Q: The target is L-fuculose-phosphate aldolase from Methanocella.

Target sequence: MWREIAYWGKKLDDAGLVSSRFGNISVRTKNGLLIKRSGVMLGNIQGPEDLVEVGLHPSDDEDDSIESLASTETPSHCAIYLSTNARAIIHAHPRFGIIESLLQKDEVKPLDSEGLPFLGTIPIIDGETGSQLLYDNVSRLFSTGKYKGALNRGHGSFAIGGDLADCFNTTAMIEHSCFVKYHVDLAKK

Starting binder: SLEERVDEAFDRAVETGDPKDILRFMRLLNRYLAERNEDFDEESWDEYRKQAREYFQRLFDAIRRR

Here is the predicted structure of the unmutated complex.
């Protein structure tokens, strides 16, 4: 399981879809979720110790304190898993996705012939990292069952799916469609 | 009881708005709902997820008002 997360983390980094220590990957496990440990680069996951399992079915004996858990992004992943059938989540920083999330009001409508059928429109949600507004907006949006991915205005993307390959494809397509839209719109000025 | 722990975690998360407290609530809520719905697997529990979503609405509305 850690090798699959490491593989897709490397693919995201190689594709320029994450930067530095930002972005995260998680997968649903039997008892919770497995997510990248805070401070580890997605492109440099080297073993199971770079991941943390967050139980979503804590036993009576488990420490009730969760101060040693993964990054502040963990609650947004938990909110999605509790509200959807998702088995994998990628939070990434597609540059053109971020640009378009700052230029558009509520959504990005792909102009490329592959993006629109694959993604539909790309919704844009608000909420700062670590805020309840973000947790509410991601769970509300994805609970509709209508979307594979979304943009968090000025921050990055969320992609959900049945596995990490699905999430990567969605993330890459968001970046591709936003790249095309940005340049087409610019050329028309 | 588990239900009492969920209620206490809810109240704490509303009081602080801290991501760690919200996460603790989410974890306890998940256990509570899973135990109430022992006959369902997690992937096919539409009603389970609807209940979880209702709790989230109550929590997040309450945090916004503080």
């Amino acid at each position: 399981m850690w090798r699959e997360i490491a593989y897709w983390g490397k693919k995201l980094d190689d594709a320029g879809l994450v930067s530095s220590r930002f972005g995260n990957i998680s997968v649903r496990t039997k008892n919770g979720l497995l997510i990248k440990r805070s401070g580890v680069m997605l492109g440099n996951i080297q073993g199971p110790e770079d991941l943390v399992e967050v139980g979503l079915h804590p036993s009576d004996d488990e420490d009730d304190s969760i101060e040693s858990l993964a990054s502040t992004e963990t609650p947004s992943h938990c909110a999605i898993y509790l509200s959807t059938n998702a088995r994998a989540i990628i939070h990434a920083h597609p540059r053109f996705g971020i640009i378009e999330s700052l230029l558009q009001k509520d959504e990005v409508k792909p102009l490329d012939s592959e993006g629109l059928p694959f993604l539909g429109t790309i919704p844009i949600i608000d909420g700062e990292t670590g805020s309840q507004l973000l947790y509410d907006n991601v769970s509300r949006l994805f609970s509709t069952g209508k979307y594979k991915g979304a943009l968090n205005r000025g921050h990055g993307s969320f992609a959900i799916g049945g596995d990490l390959a699905d999430c990567f494809n969605t993330t890459a397509m968001i970046e591709h469609s936003c790249f095309v839209k940005y340049h087409v719109d610019l050329a028309k000025k | 009881s588990l239900e009492e722990r969920v209620d206490e975690a809810f109240d704490r998360a509303v009081e602080t708005g801290d991501p760690k407290d919200i996460l603790r609530f989410m974890r306890l809520l998940n256990r509570y709902l899973a135990e109430r719905n022992e006959d369902f697997d997690e992937e096919s529990w539409d009603e389970y997820r609807k209940q979880a979503r209702e709790y989230f609405q109550r929590l997040f509305d309450a945090i916004r008002r503080r």

All structures and binding outcomes here are computed predictions, not laboratory measurements.

The first variant combines binder mutations Arg5Gln, Asn30Lys and Phe60Tyr. On the target, Arg5 forms a salt bridge with Asp60, Asn30 touches Leu82 and hydrogen-bonds to the Leu56 backbone, and Phe60 rests against Gln132, Tyr135 and Asp136. I only have budget for variants predicted to improve binding. Does this qualify?

A: It doesn't; predicted binding falls sharply, with no reliable placement of the binder. A lost salt bridge or crowding by the larger side chains could be responsible, but the effects can't be separated.

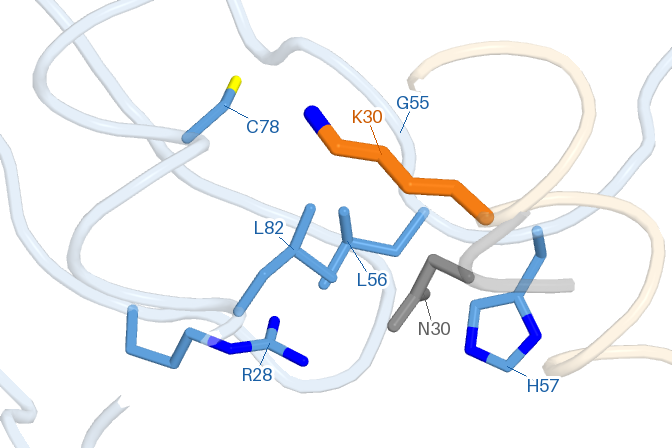
Asn30Lys near target Leu56, His57 and Leu82, with the old side chain gray, the new one orange and target residues blue. Here and below, any dashes link polar atoms that lie close in one sampled model; the description keeps to bonds found in a majority of the models.

Q: Does Asn30Gly, which removes that second-helix side chain from beside target Leu56 and Leu82, weaken the interaction?

A: No, the predicted interaction tightens greatly, and this becomes the working design. Gly30 only grazes target Leu56, His57 and Leu82. Leaving this spot empty may let the helix settle against the target, which would be worth more than the hydrogen bond.

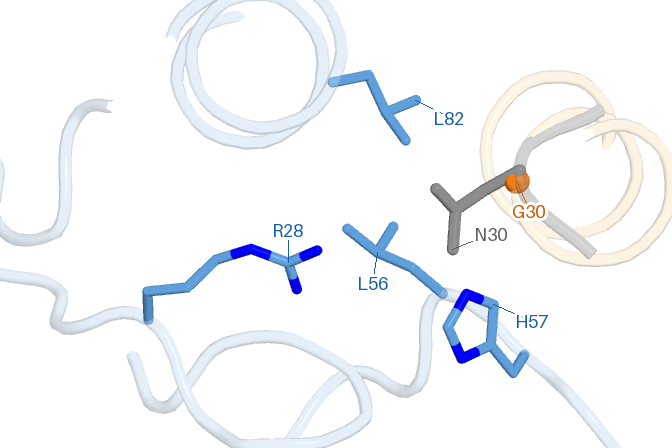
Asn30Gly beside target Leu56, His57 and Leu82.

Q: Binder Arg24, in the same helix, pairs with target Asp64 and touches Glu67. What is the net effect of Arg24Lys?

A: A net gain in predicted binding, so Lys24 is kept. It still meets Glu67, though the Asp64 salt bridge is absent in this model. Lysine preserves a positive charge beside an acidic patch, but the contacts don't explain the gain.

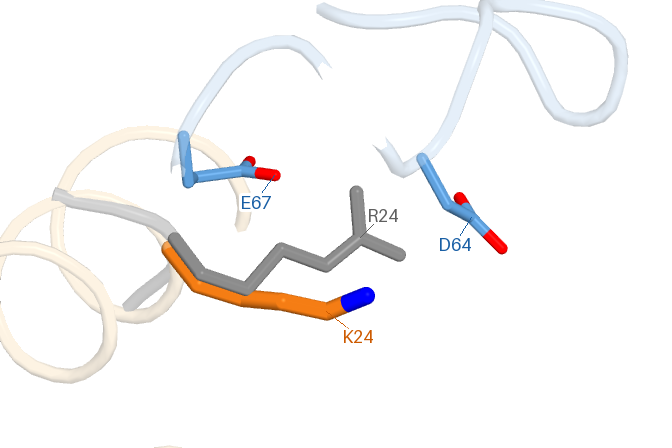
Arg24Lys with target Asp64 and Glu67.

Q: Binder Met26, in the second helix, lies against target Pro75 and Ala79, while Glu47 and Gln57, in the third, have no stable contacts. Classify binding with Met26Gln, Glu47Arg and Gln57Phe as increased, decreased or unchanged.

A: Greatly decreased in the prediction, which finds no dependable bound arrangement. A polar amide on a nonpolar patch is one suspect, but this variant can't single it out.

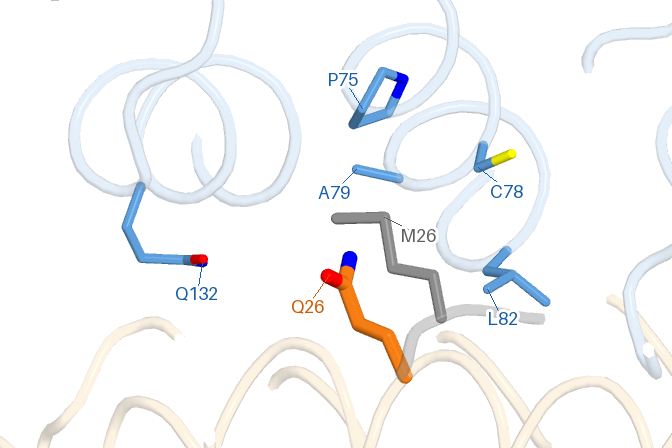
Met26Gln near target Pro75, Cys78, Ala79 and Leu82.

Q: Binder Arg31 runs along the target loop from Leu56 to Asp60, making backbone hydrogen bonds and a salt bridge with Asp60. Binder Arg49 lies against target Ser83, Thr84 and Asn85, and Phe60 against Gln132, Tyr135 and Asp136. Is binding lost with Arg31Leu, Arg49Pro and Phe60Met?

A: Yes, predicted binding declines steeply, and the binder's position becomes uncertain. Leucine can't form a salt bridge, proline tends to break helices and methionine lacks a flat ring; any of these could contribute.

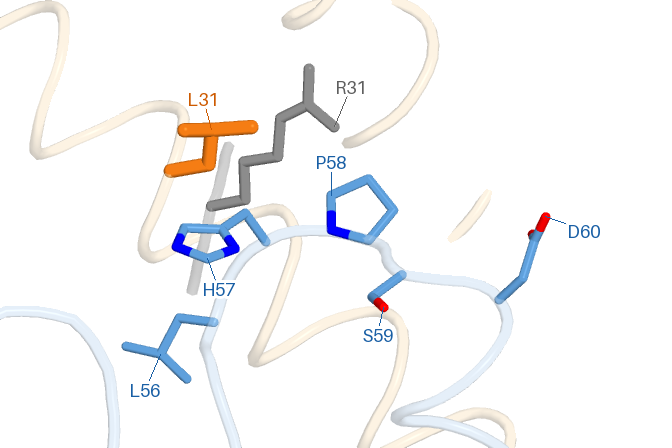
Arg31Leu beside the target loop from Leu56 to Asp60.

Q: Next, Arg31Lys alters that same loop contact, and Arg64Phe replaces a third-helix residue that pairs with target Asp136 near Arg140. Claim: this variant and the working design bind about equally. True or false?

A: False; the variant is predicted to bind far worse. Lys31 keeps the bridge to target Asp60 but loses the hydrogen bond to the Pro58 backbone, and Phe64 touches Gln132 instead. The binder shifts, and its Arg27 loses target Glu62. Both arginines may help hold the binder in place, though neither is tested alone.

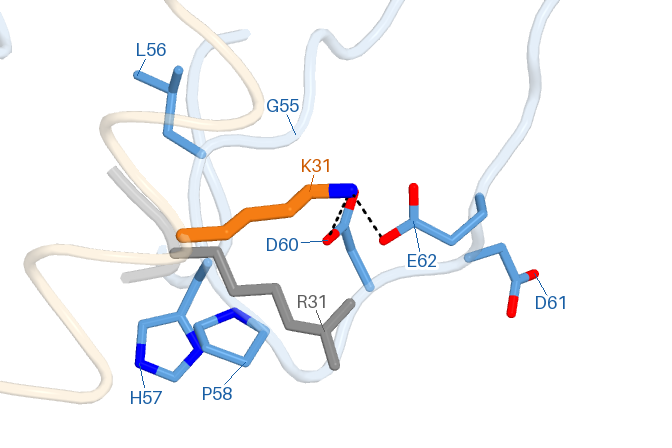
Arg31Lys with target Leu56, His57, Pro58 and Asp60.

Q: Binder Gln57 has no lasting target contact. Does Gln57Phe alone qualify as an improvement?

A: It doesn't; predicted binding drops a long way. Phe57 reaches target Arg140, and rings can stack favorably on arginine, so the contacts don't account for this loss.

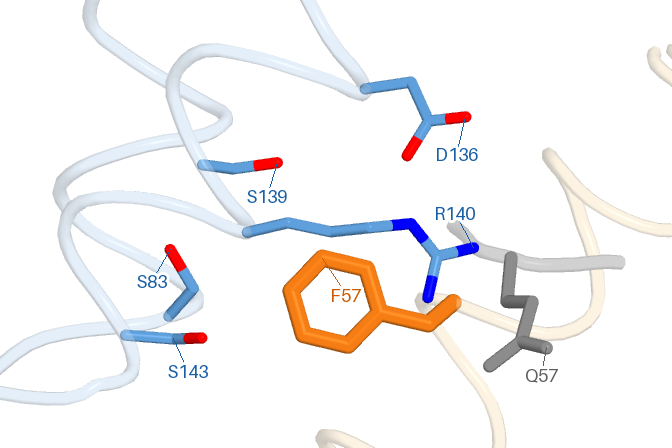
Gln57Phe near target Asp136, Ser139 and Arg140.

Q: Does Met26Gln by itself, replacing the side chain against target Pro75 and Ala79, weaken the interaction?

A: Yes, it weakens the predicted interaction severely, leaving no trustworthy bound structure. Glutamine is close to methionine in size, so the likely cost is burying a polar group on a nonpolar surface.

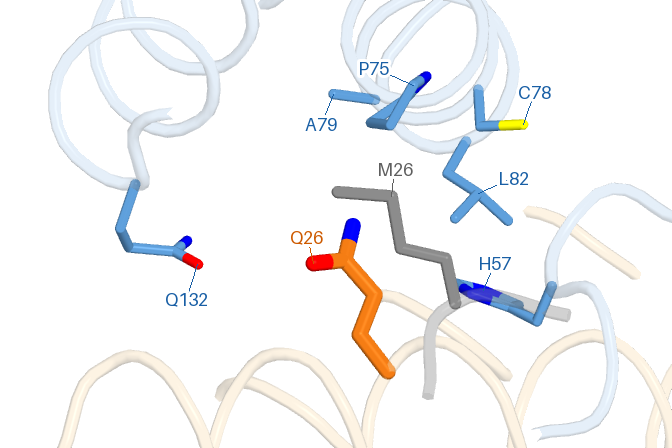
Met26Gln facing target Pro75, Cys78, Ala79 and Leu82.

Q: Binder Lys20, in the second helix, touches target Glu67, and Phe56, in the third, covers Ala79 and Leu82. What is the net effect of Lys20Arg with Phe56Leu?

A: A net predicted gain, and both join the working design. Arg20 stays by target Glu67, and the binder's Leu56 keeps only Ala79. Binder Met26 now reaches target Leu82, Arg53 hydrogen-bonds to the Ser83 backbone, and Gln57 meets Arg140. The smaller leucine may let its neighbors approach, but the credit belongs to the pair.

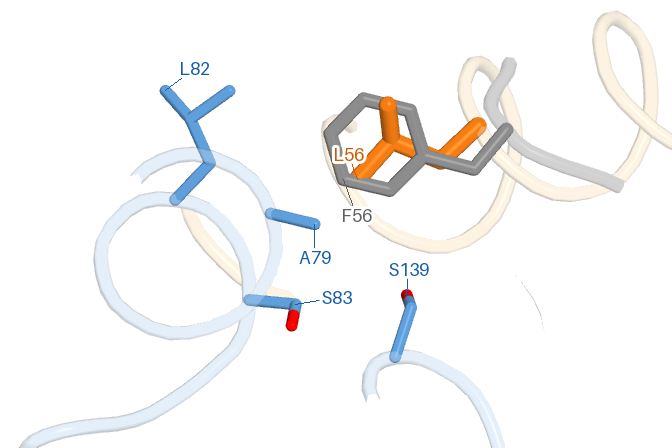
Phe56Leu with target Ala79, Leu82 and Ser83.

Q: Arg20Glu reverses the binder's charge next to target Glu67. Is binding increased, decreased or unchanged?

A: Decreased, according to the prediction. The binder docks differently, with Glu20 forming a salt bridge to target Arg21 and touching target Phe22. Repulsion from Glu67 plausibly disfavors the original arrangement.

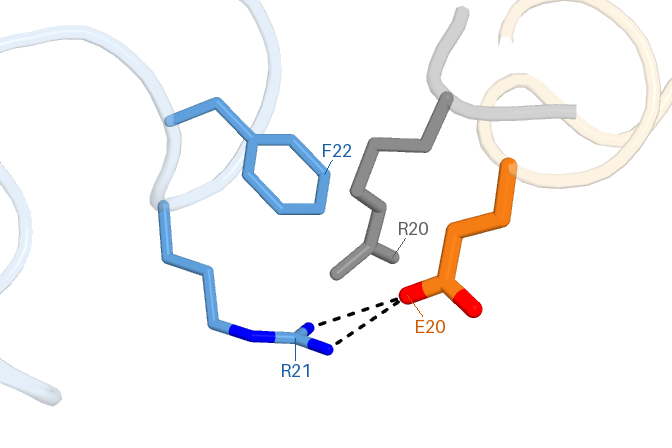
Arg20Glu near target Arg21 and Phe22, with the old binder overlaid on the new pose.

Q: In the binder's third helix, Tyr48 touches target Leu82, and Gln57 now touches Arg140. Is binding lost with Tyr48Arg and Gln57Phe?

A: No, predicted binding is preserved, and without a gain the working design stays. Arg48 finds no stable partner, while Phe57 meets target Ser139 and Arg140. Phenylalanine's earlier cost may therefore depend on its surroundings, or be offset by Arg48.

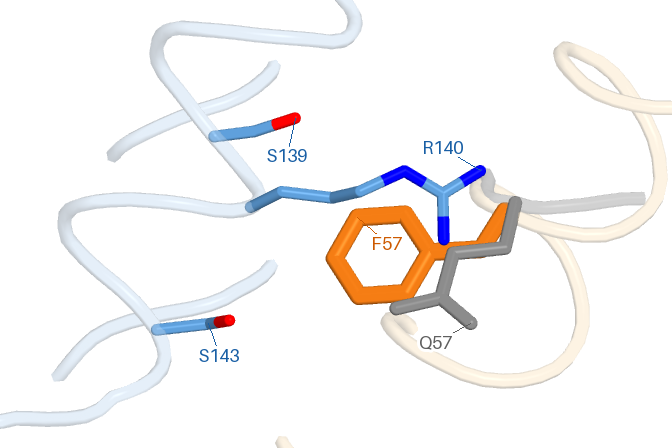
Gln57Phe beside target Ser139, Arg140 and Ser143.

Q: Phe60Tyr adds a hydroxyl to the binder ring resting on target Gln132, Tyr135 and Asp136. Claim: binding stays about equal. True or false?

A: False; predicted binding is worse. Tyr60 keeps target Gln132 and Asp136 but trades Tyr135 for Leu133, and binder Pro19 also loses Tyr135. The hydroxyl may push the ring away from a useful aromatic contact.

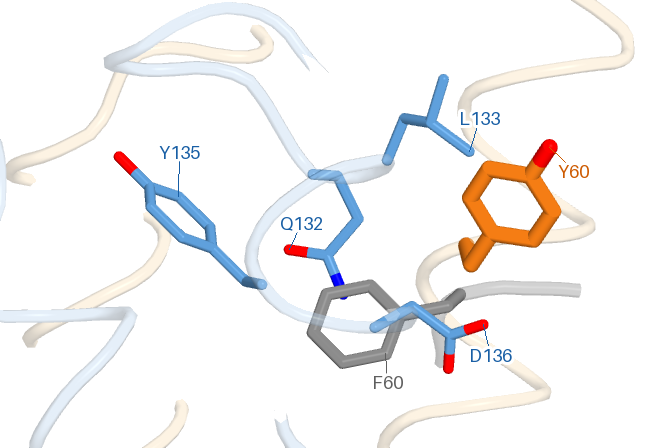
Phe60Tyr among target Gln132, Leu133, Tyr135 and Asp136.

Q: Binder Arg49 lies along target Ser83, Thr84 and Asn85. Does Arg49Lys earn a place in my budget?

A: It doesn't; predicted binding goes down. Lys49 touches the same residues and adds a hydrogen bond to Asn85, but farther along the helix, binder Gln57 and Asp61 lose target Arg140. Charge alone is evidently not enough; arginine's flat end may fit better.

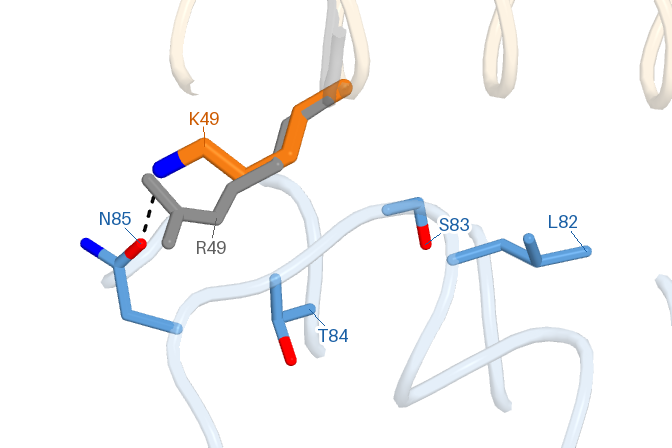
Arg49Lys with target Ser83, Thr84 and Asn85.

Q: Binder Ile22, in the second helix, leans on target Tyr135. Does Ile22Gly weaken the interaction?

A: Yes, the predicted weakening is large. Gly22 hardly reaches Tyr135, and binder Arg20 and Lys24 lose target Glu67. Glycine probably removes useful hydrophobic contact here and may also loosen the helix.

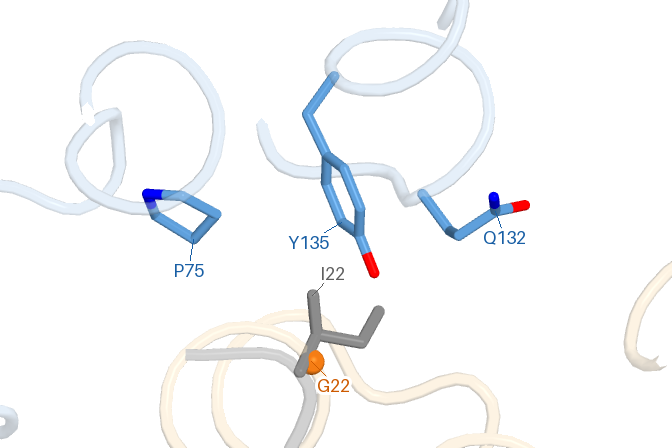
Ile22Gly near target Pro75, Gln132 and Tyr135.

Q: Binder Glu3, in the first helix, and Leu28, in the second, have no consistent contacts, while Ala34 touches target His57. What is the net effect of Glu3Lys, Leu28Trp and Ala34Tyr?

A: A net gain in predicted binding, and all three are carried forward. Trp28 reaches target Pro58, Tyr34 lies against His57, and Lys3 has no steady partner. Binder Arg5 swaps its salt bridge with target Asp60 for a backbone hydrogen bond. Aromatic rings suit proline and histidine surfaces, a plausible explanation, though no mutation is isolated.

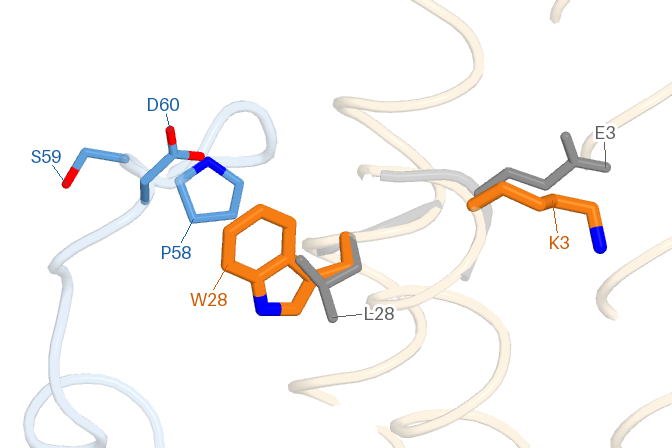
Leu28Trp and Glu3Lys, with target Pro58, Ser59 and Asp60.

Q: Binder Met26 now spans target Pro75, Cys78, Ala79 and Leu82. How would you classify Met26Gln in this setting?

A: Predicted binding is strongly decreased. Gln26 retains only Ala79 and Leu82, again suggesting that this patch prefers a nonpolar side chain.

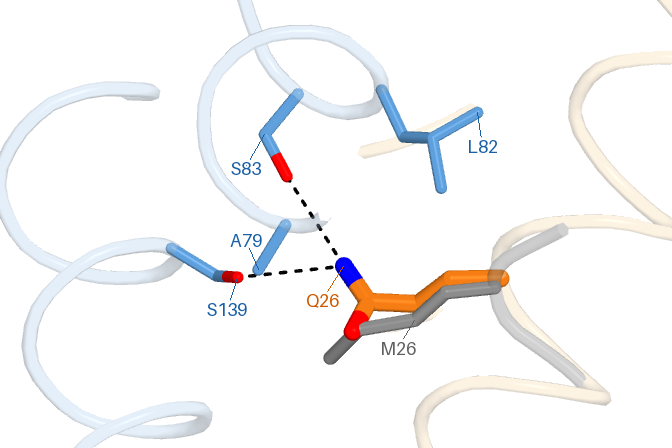
Met26Gln near target Ala79 and Leu82, with the old binder overlaid on the new pose.

Q: Binder Arg49 still rests on target Ser83, Thr84 and Asn85. Is binding lost with Arg49His?

A: No, it's predicted to hold about level, so Arg49 stays. His49 keeps those contacts and hydrogen-bonds to the backbone of target Leu82 and Thr84. Since lysine fared worse, a flat polar group may matter more than charge.

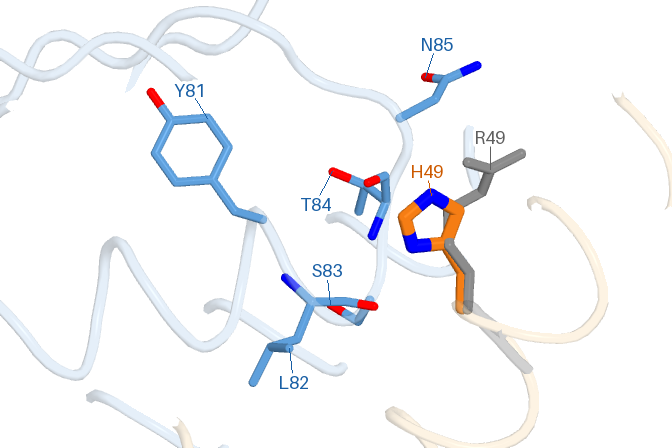
Arg49His beside target Leu82, Ser83, Thr84 and Asn85.

Q: Take Arg20Lys, next to target Glu67, together with Met26Gln, on the patch from Pro75 to Leu82. Claim: this variant and the working design bind about equally. True or false?

A: False; it is predicted to bind worse. Lys20 keeps target Glu67, while Gln26 loses Ala79 but hydrogen-bonds to the Pro75 backbone. Partly satisfying the amide might explain why the loss is smaller than with Met26Gln alone.

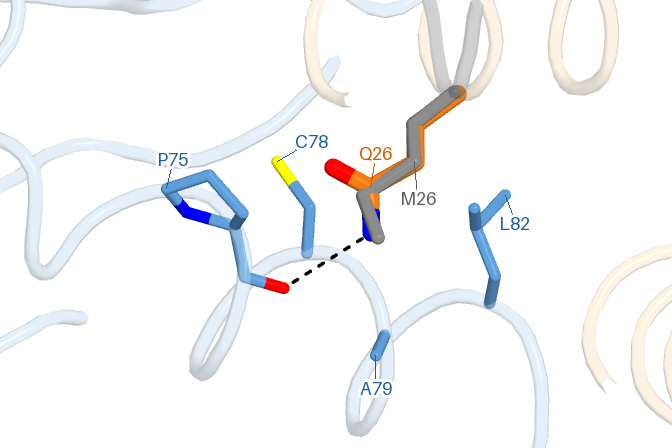
Met26Gln with target Pro75, Cys78, Ala79 and Leu82.

Q: Which design is best overall?

A: The one carrying Glu3Lys, Lys20Arg, Arg24Lys, Leu28Trp, Asn30Gly, Ala34Tyr and Phe56Leu. It is predicted to bind far better than the start, with a confidently modelled interface.

Final binder: SLKERVDEAFDRAVETGDPRDILKFMRWLGRYLYERNEDFDEESWDEYRKQAREYLQRLFDAIRRR

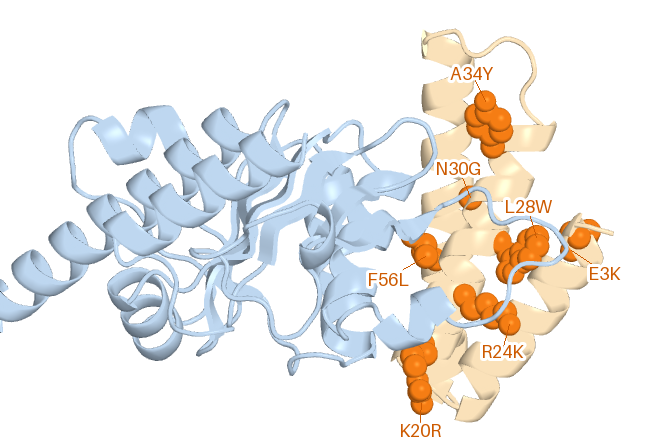
The whole final complex, with the target pale blue, the binder pale orange and side chains that differ from the start as orange spheres.

Q: What does this target want from a binder?

A: The predictions favor a nonpolar center on the binder's second and third helices: Met26 against target Pro75, Cys78, Ala79 and Leu82, Ile22 against Tyr135, and Phe60 beside that same tyrosine. Binder position 30 does best as glycine among the residues tried.

Around that center, they favor positive side chains facing the target's acidic stretch: binder positions 20 and 24 near Glu67, Arg27 at Glu62, and Arg31 at Asp60. Binder Arg64 likewise pairs with target Asp136, and position 49 accepts arginine or histidine. Aromatics at binder positions 28 and 34 and leucine at 56 also look useful, though they were tested only in combinations.

The predictions argue against glutamine at binder position 26, glycine at 22, a negative charge at 20, lysine at 49, tyrosine at 60, and replacing Arg31 and Arg64 together. Phenylalanine at 57 is risky, with an effect that seems to depend on the rest of the binder.